Substitutions in a minibinder against a Lactobacillus transposase

The target was a transposase from Lactobacillus.

Target sequence: MPTRLKKDIINYFKRFPITVRNKVKTVTMDLNYYYDIMAKELFPNAQVILDRFHIVQMLNRSFNSCRIQEMKKHKKGSWEYNLLKYYWKLYLKPFDDLEKVKPCYQSRLKDTLTQEQIVADGLSLNNELENTYNLMQDISKALKDRDTKKLRSLI

Starting binder sequence: MTEFGKFALRLLKKIANDPSVSSTDIGNTGITLAQEADKEAIRKMIEELKEAKKKYPDSLLIEQALEWNEDKLQ

The predicted pose of the binder on its target:
Amino acid sequence: MPTRLKKDIINYFKRFPITVRNKVKTVTMDLNYYYDIMAKELFPNAQVILDRFHIVQMLNRSFNSCRIQEMKKHKKGSWEYNLLKYYWKLYLKPFDDLEKVKPCYQSRLKDTLTQEQIVADGLSLNNELENTYNLMQDISKALKDRDTKKLRSLI
Amino acid sequence: MTEFGKFALRLLKKIANDPSVSSTDIGNTGITLAQEADKEAIRKMIEELKEAKKKYPDSLLIEQALEWNEDKLQ
Repeated sequence: MPTRLKKDIINYFKRFPITVRNKVKTVTMDLNYYYDIMAKELFPNAQVILDRFHIVQMLNRSFNSCRIQEMKKHKKGSWEYNLLKYYWKLYLKPFDDLEKVKPCYQSRLKDTLTQEQIVADGLSLNNELENTYNLMQDISKALKDRDTKKLRSLI
Repeated sequence: MTEFGKFALRLLKKIANDPSVSSTDIGNTGITLAQEADKEAIRKMIEELKEAKKKYPDSLLIEQALEWNEDKLQ
């Protein structure tokens, strides 16, 4: 993985409070160690692919952990709970792929919303969730752009 | 199956049968791997996630990983 991309990820993540960073760092390090051992056994010559997987896995773990923790703070069936439990796929989509123009009735929210509006409402519930989402979008775009340019460290 | 698909399936099999790996991590890994795995690998990963669901029937993230993987086949 390019040193510049790793540095950008580290610097962006350092914008979050230490309590947030410690939770993500601890969980990510344990699972990454396990994956490193597994990947070296299976693909001794594919180190670059492992670095990309670790970045995406770290982001998904961090986001989903925060989403579920925030979800559990709310009463089952509430608007907040439903936004985080049932619309989870929307948070994992690229922002550009979200429907932004044509709203649809959402029975779980009792409201007529676009996918972009649903995501915005869900992210408003927790600053950590919003910050992690924005990091996910920035990193995913950076990885896609480097794949398009076939940057060696991202393949 | 692609090389990433082979890696994805082997990794998912290993963690799904490792008692030290949480159901949350199994689910998150199933979601992440499906973002890059080919359809042949995904079909086999769905079977592994169904078995994991039997072990962890109350796991939200394993349930969501199954749904995510099934959507990728459509």

All structures and outcomes described here were computed, and none was measured in an experiment.

The F7V and K14Y variant was predicted to engage the target less strongly than the template, meaning the best design so far, here the starting binder. Binder Phe7 had rested against target Ala39 and Phe43, and binder Lys14 against target Tyr34 and Met38. The variant could not be placed reliably; valine may have been too short to replace the ring, but either substitution could have been responsible.

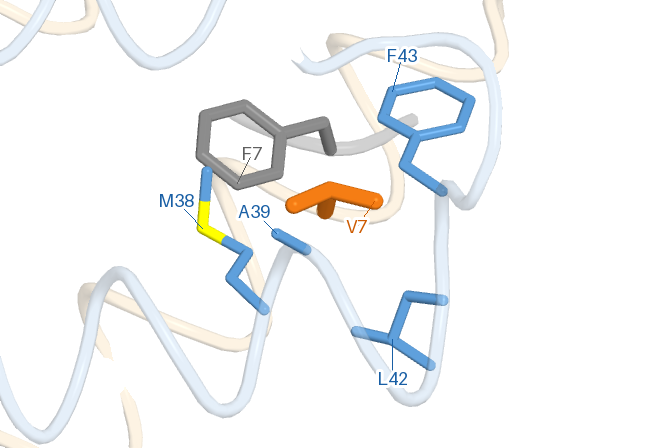
F7V near target Met38, Ala39, Leu42 and Phe43, with the old side chain gray, the new one orange and target residues blue. Each close-up shows one of several predicted models, with close polar atoms joined by dashes; only those that persist from model to model count as bonds in the text.

With T29M and Q64M engineered in, the binder was expected to be a far looser partner. Its Thr29 had hydrogen-bonded to target Gln57, while its Gln64 had bonded to target Arg67 and the Lys85 backbone and leaned on Trp88. No dependable binding mode emerged, plausibly because methionine cannot reproduce those hydrogen bonds.

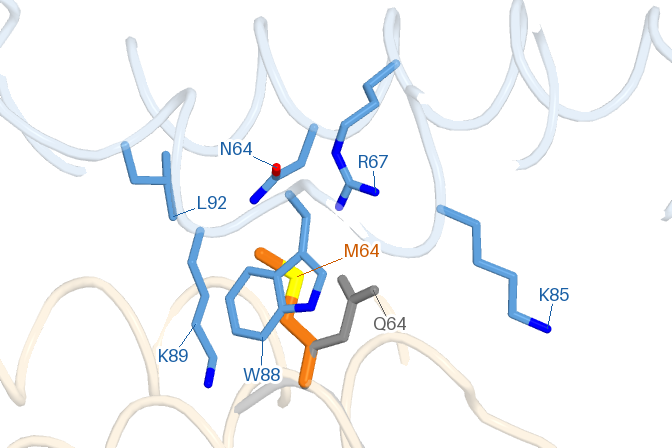
Q64M laid onto the template's pose, near target Arg67, Lys85 and Trp88.

Given E3T and D25Q, predicted binding dropped. Binder Glu3 had only grazed target Phe43, whereas binder Asp25 had formed a salt bridge with target Arg61. Losing that charge pair seemed the likelier cause, although the variant's position was uncertain.

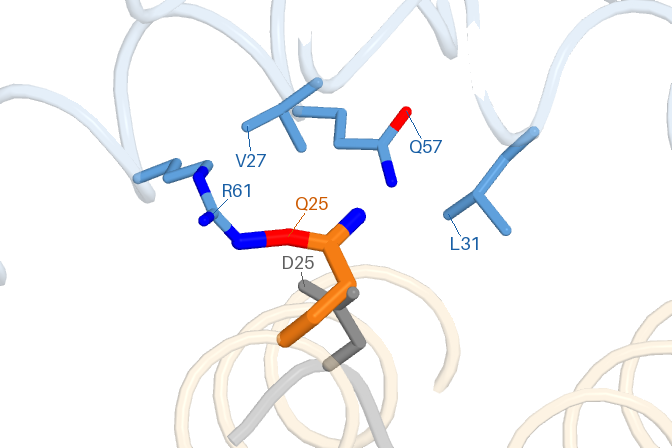
D25Q near target Leu31, Gln57 and Arg61.

Comparing L60F and L61R with the template gave the template a large advantage in modelled binding. Binder Leu60 had covered target Ile68 and Met71, and binder Leu61 target Asn64 and Ile68. The design had no well-defined placement. A rigid ring and a positive charge may have fitted poorly on this largely nonpolar patch beside target Arg67.

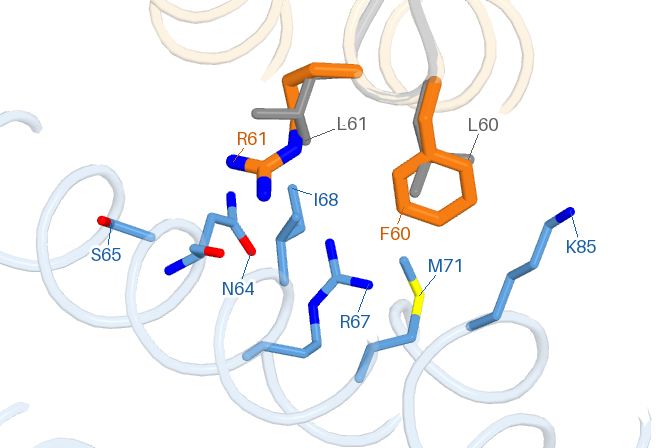
L60F and L61R laid onto the template's pose, near target Asn64, Arg67, Ile68 and Met71.

The D18W and L33F variant was computed to engage the target about as strongly as the template, and was not kept. Binder Asp18 had hydrogen-bonded to target Tyr34, and binder Leu33 had touched target Phe53. The variant sat differently, with its Trp18 against target Asp36 and Val48 and its Phe33 among target Leu50, Leu143, Arg146, Thr148 and Leu151. The tie therefore said little about these rings at the original site.

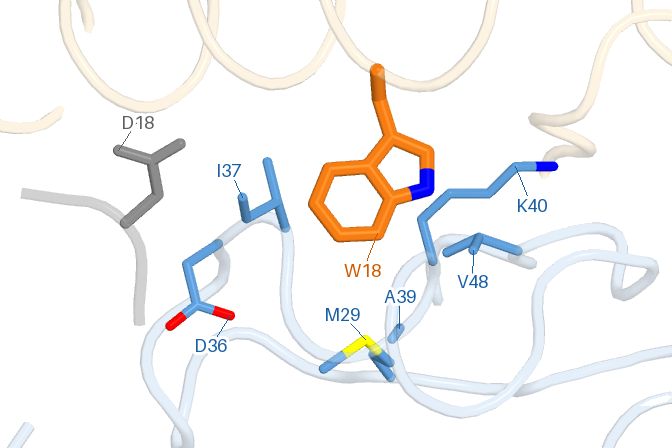
D18W with the old binder laid onto the new pose, near target Asp36, Lys40 and Val48.

L61I made the binder a looser partner in the prediction. Binder Leu61 had reached both Asn64 and Ile68 of the target, but isoleucine kept only Asn64, and a new contact between binder Phe7 and target Leu50 did not compensate. Since leucine and isoleucine are isomers, shape apparently mattered here as well as hydrophobicity.

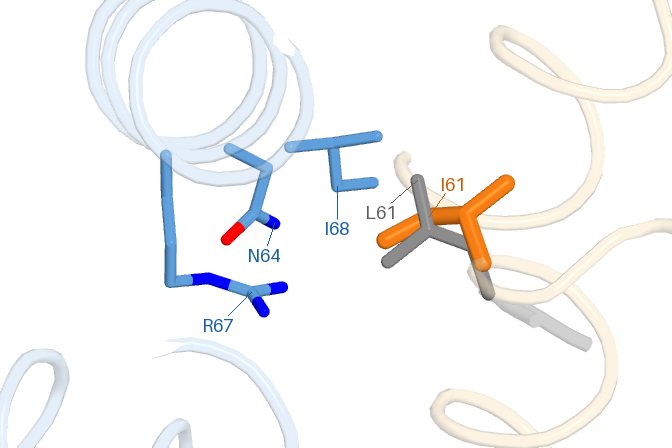
L61I near target Asn64, Arg67 and Ile68.

With D25W and Q64M, computed binding fell sharply. These substitutions removed the charge that had paired with target Arg61 and the amide that had bonded to target Arg67 and the Lys85 backbone. Both losses probably hurt, but no trustworthy arrangement of the complex was found.

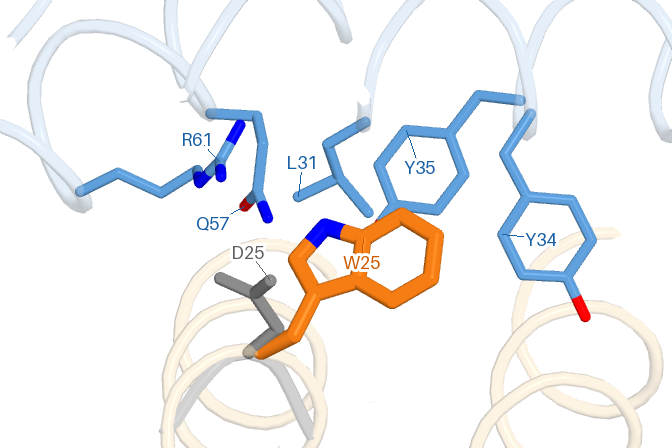
D25W laid onto the template's pose, near target Tyr34, Gln57 and Arg61.

For N28L and L61S versus the template, predicted binding favored the template. Binder Leu28 lay against target Arg61 and Asn64 but lacked the asparagine's hydrogen bond to Asn64. Binder Ser61 merely brushed target Ile68, where leucine had packed. Either loss could have outweighed the contact gained between binder Phe4 and target Phe53.

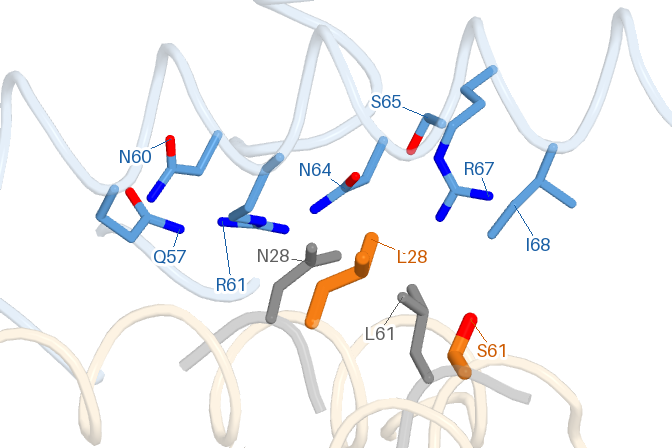
N28L and L61S near target Arg61, Asn64 and Ile68.

The L11S and Q35H variant was modelled as engaging the target less strongly than the template. Binder Leu11 had nestled against target Tyr35 and Phe53, whereas serine only skimmed target Leu31. Binder His35 lost the glutamine's faint contact with target Val56 and Asn60. The binder also shifted: its Leu60 reached target Lys85, but its Lys14 left target Tyr34, and its Thr29 and Thr32 lost their hydrogen bonds to target Gln57.

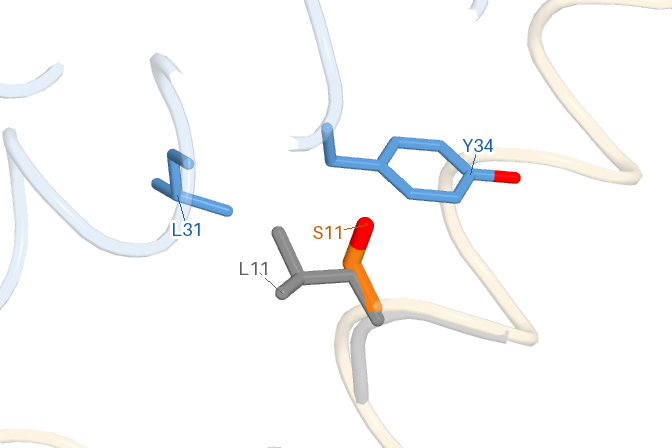
L11S with the old binder laid onto the new pose, near target Leu31 and Tyr34.

Introducing F7G and Q64I gave what was predicted to be a much looser partner. Glycine removed the ring that had met target Ala39 and Phe43 and may have destabilized the binder's first helix. Isoleucine could not supply the hydrogen bonds of binder Gln64. Where this design would sit remained unresolved.

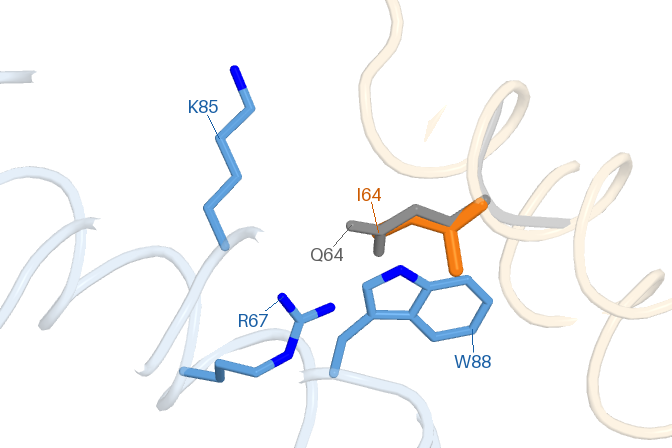
Q64I laid onto the template's pose, near target Arg67, Lys85 and Trp88.

Modelled binding declined with L61V. The shorter side chain scarcely reached target Asn64 and Ile68, and binder Gln64 lost its bond to the target's Lys85 backbone. Elsewhere, binder Phe7 gained target Leu50, and binder Lys14 traded target Tyr34 for a salt bridge with Glu41. As with isoleucine, branching close to the backbone seemed a poor fit.

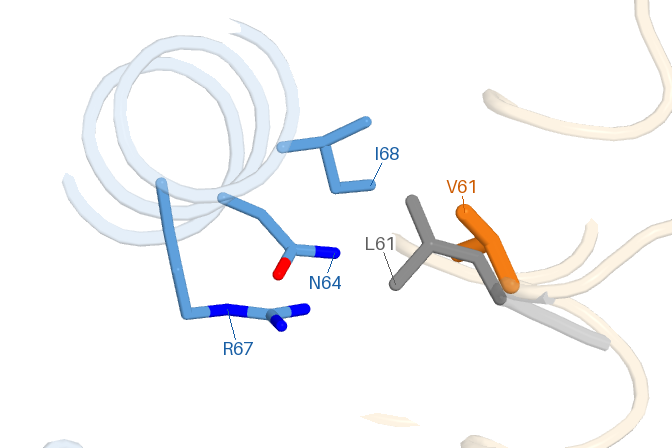
L61V near target Asn64, Arg67 and Ile68.

Set against the template, N28D with L60K was at a large disadvantage in predicted binding. Binder Asn28 had hydrogen-bonded to target Asn64, and binder Leu60 had lain on target Ile68 and Met71. With no reliable structure for the variant, the cause could only be inferred: aspartate lacks the amide's hydrogen-bond donor, and lysine brings charge to a nonpolar surface.

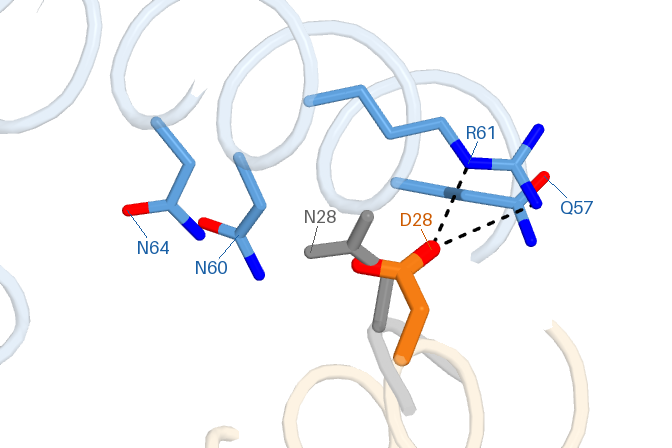
N28D near target Gln57, Asn60, Arg61 and Asn64.

The Q35M variant was predicted to engage the target more strongly than the template did. Binder Gln35 had made only glancing contact with target Val56 and Asn60, while methionine settled against target Leu92. A flexible nonpolar side chain probably added hydrophobic contact at an underused position. This design became the template.

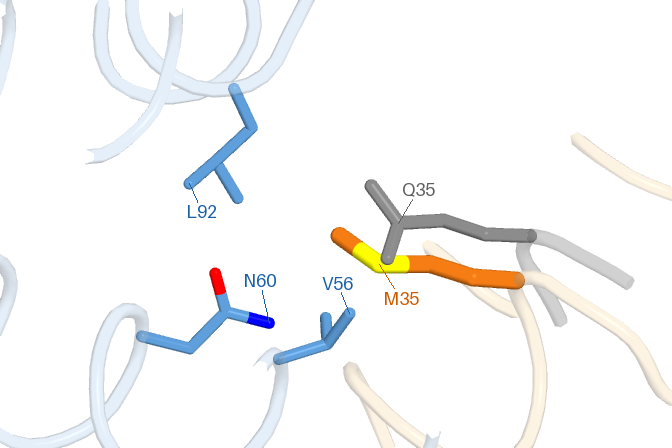
Q35M near target Val56, Asn60 and Leu92.

With E3N and F4W built in, the binder was expected to be a looser partner. Its Asn3 touched target Phe43 as glutamate did in the new template. Its Trp4 kept the phenylalanine's contacts with target Phe43 and Ile49 and added Phe53, and its Lys6 gained target Leu42. These contacts did not explain the decline.

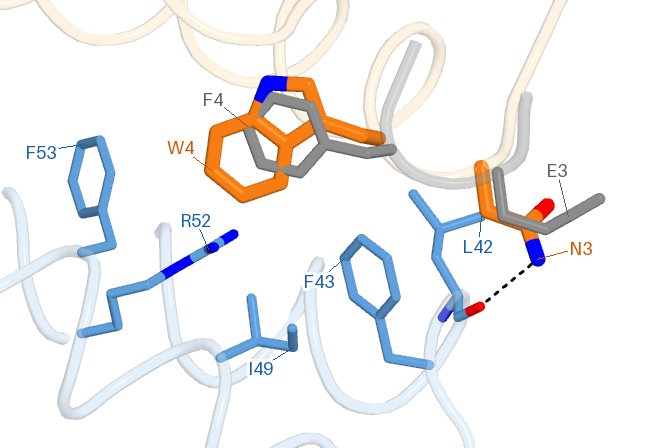
E3N and F4W near target Leu42, Phe43, Ile49 and Phe53.

Given L11H and K53L, predicted binding rose. In the template, binder Leu11 lay against target Tyr34, Tyr35 and Met38; histidine instead met target Phe53, possibly a favorable pairing of rings. Binder Phe4, Phe7 and Lys14 lost contact with target Ile49, Phe43 and Met38, respectively. Binder position 53 had no lasting target contact before or after, though leucine might have stabilized its helix. Neither substitution was tested alone, and both were carried forward.

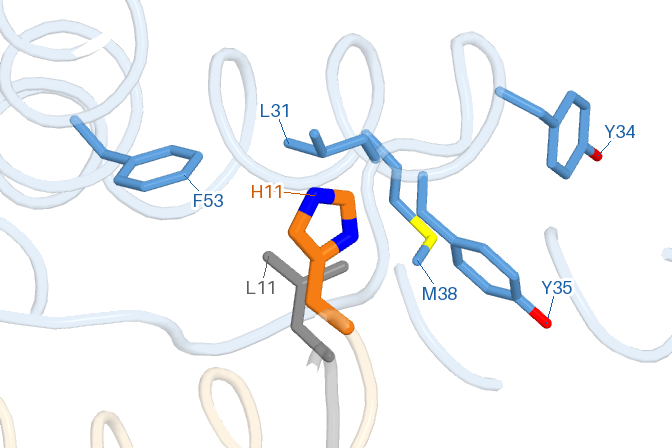
L11H near target Tyr34, Tyr35, Met38 and Phe53.

Between the L33V and D71N design and the template, the advantage in computed binding went to the template. Binder Val33 no longer reached target Phe53, and binder Asn71 replaced a salt bridge to target Lys89 with a marginal touch. Binder Glu67 also stopped packing against target Trp88 and Lys89. New contacts from binder Phe4 and Ala8 to target Phe53 apparently fell short of offsetting this.

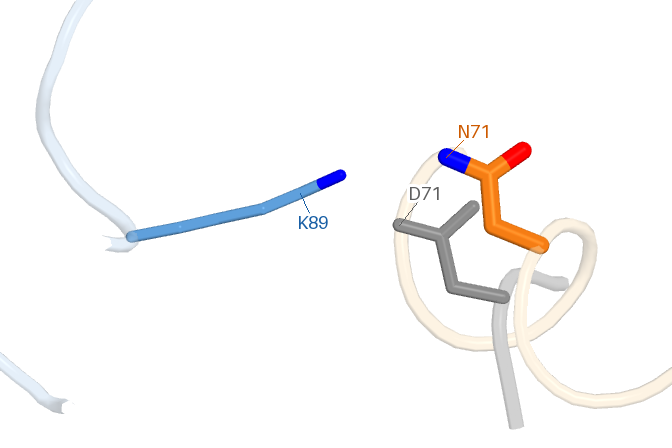
D71N beside target Lys89.

The E3D and E67Y variant engaged the target less strongly than the template in the prediction. Binder Tyr67 stayed against target Trp88 but gave up the glutamate's packing and salt bridge with target Lys89. That was the likelier cost, since binder position 3 went only from no stable contact to grazing target Thr28.

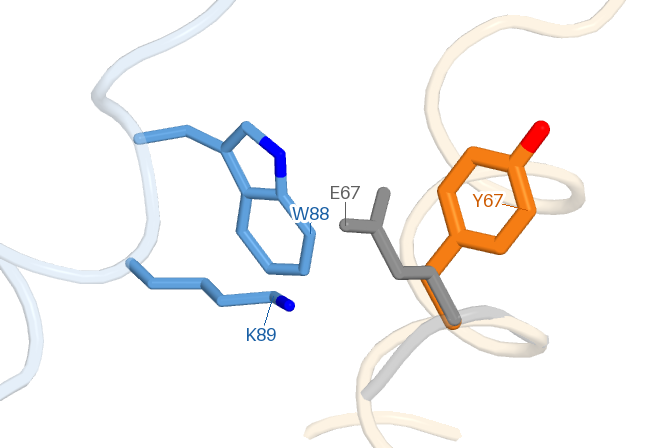
E67Y near target Trp88 and Lys89.

Engineering in K13E and W68Y yielded a predicted tighter partner. Binder Tyr68 kept the tryptophan's contacts with target Trp88 and Leu92 but not Lys89, and binder Phe4 regained target Ile49. Binder position 13 made no persistent target contact in either form. The smaller ring may have fitted better, or the charge reversal may have helped indirectly. Both substitutions entered the template.

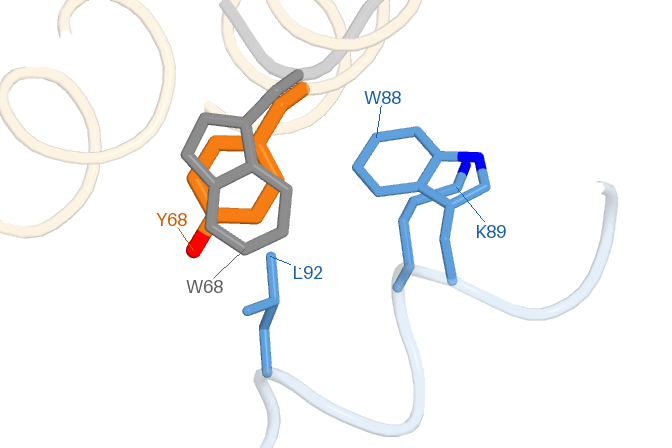
W68Y near target Trp88, Lys89 and Leu92.

With N28E and L61Y, modelled binding dropped steeply. Binder Glu28 exchanged the hydrogen bond to target Asn64 for packing and a salt bridge with target Arg61, while binder Tyr61 kept target Ile68 but lost Asn64. Binder Leu60 also left target Met71, and binder Gln64 lost its bond to the target's Lys85 backbone, suggesting that the bulky tyrosine may have unseated the fourth helix.

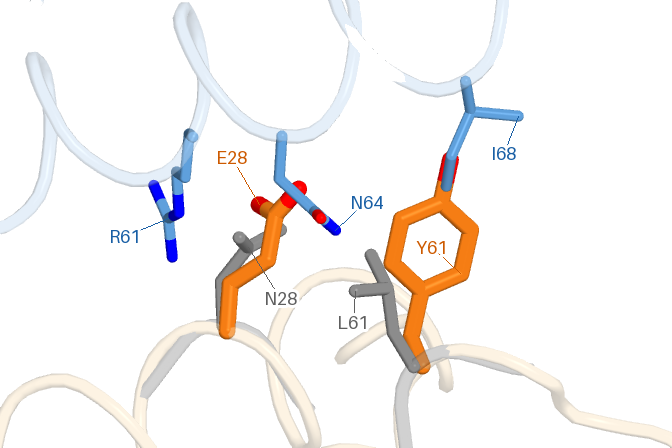
N28E and L61Y with the old binder laid onto the new pose, near target Arg61, Asn64 and Ile68.

The best design overall carried L11H, K13E, Q35M, K53L and W68Y. It was predicted to bind far better than the starting binder, and its interface was modelled with confidence.

Final binder sequence: MTEFGKFALRHLEKIANDPSVSSTDIGNTGITLAMEADKEAIRKMIEELKEALKKYPDSLLIEQALEYNEDKLQ

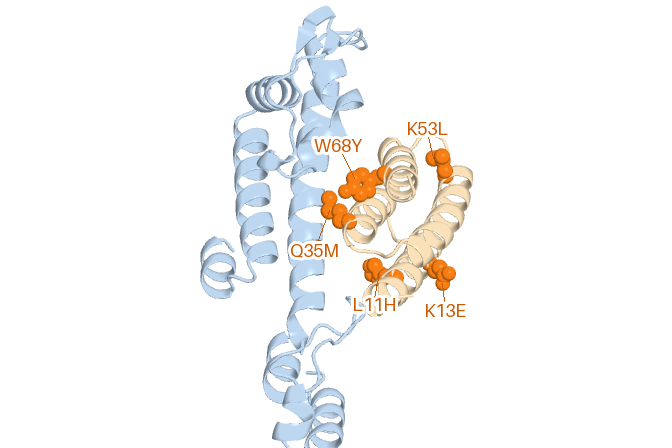
The final complex, with the target pale blue, the binder pale orange and side chains that differ from the start as orange spheres.

The predictions favored a binder that surrounded target Phe53 with rings and nonpolar groups, supplied by its Phe4, Phe7, His11, Thr32 and Leu33. They also favored binder Leu60 and Leu61 over target Ile68, methionine at binder position 35 against target Leu92, and an aromatic residue at binder position 68 against target Trp88 and Leu92. Only the preferences for binder Met35 and Leu61 rested on single substitutions.

Around these patches, the favored design matched the target's polar groups. Binder Asp25 and Glu36 paired with target Arg61 and Arg52, respectively, and binder Glu67 and Asp71 with target Lys89. Binder Asn28, Thr29 and Thr32 hydrogen-bonded to target Asn64, Gln57 and Asn60 in that order, and binder Gln64 to target Arg67 and the Lys85 backbone. On the binder, the predictions argued against replacing Leu61, even conservatively. On the evidence of paired substitutions, they also disfavored making Gln64 nonpolar, shrinking Phe7 or Leu33, replacing Asn28 or Leu60, and removing the negative charges at positions 25, 67 and 71.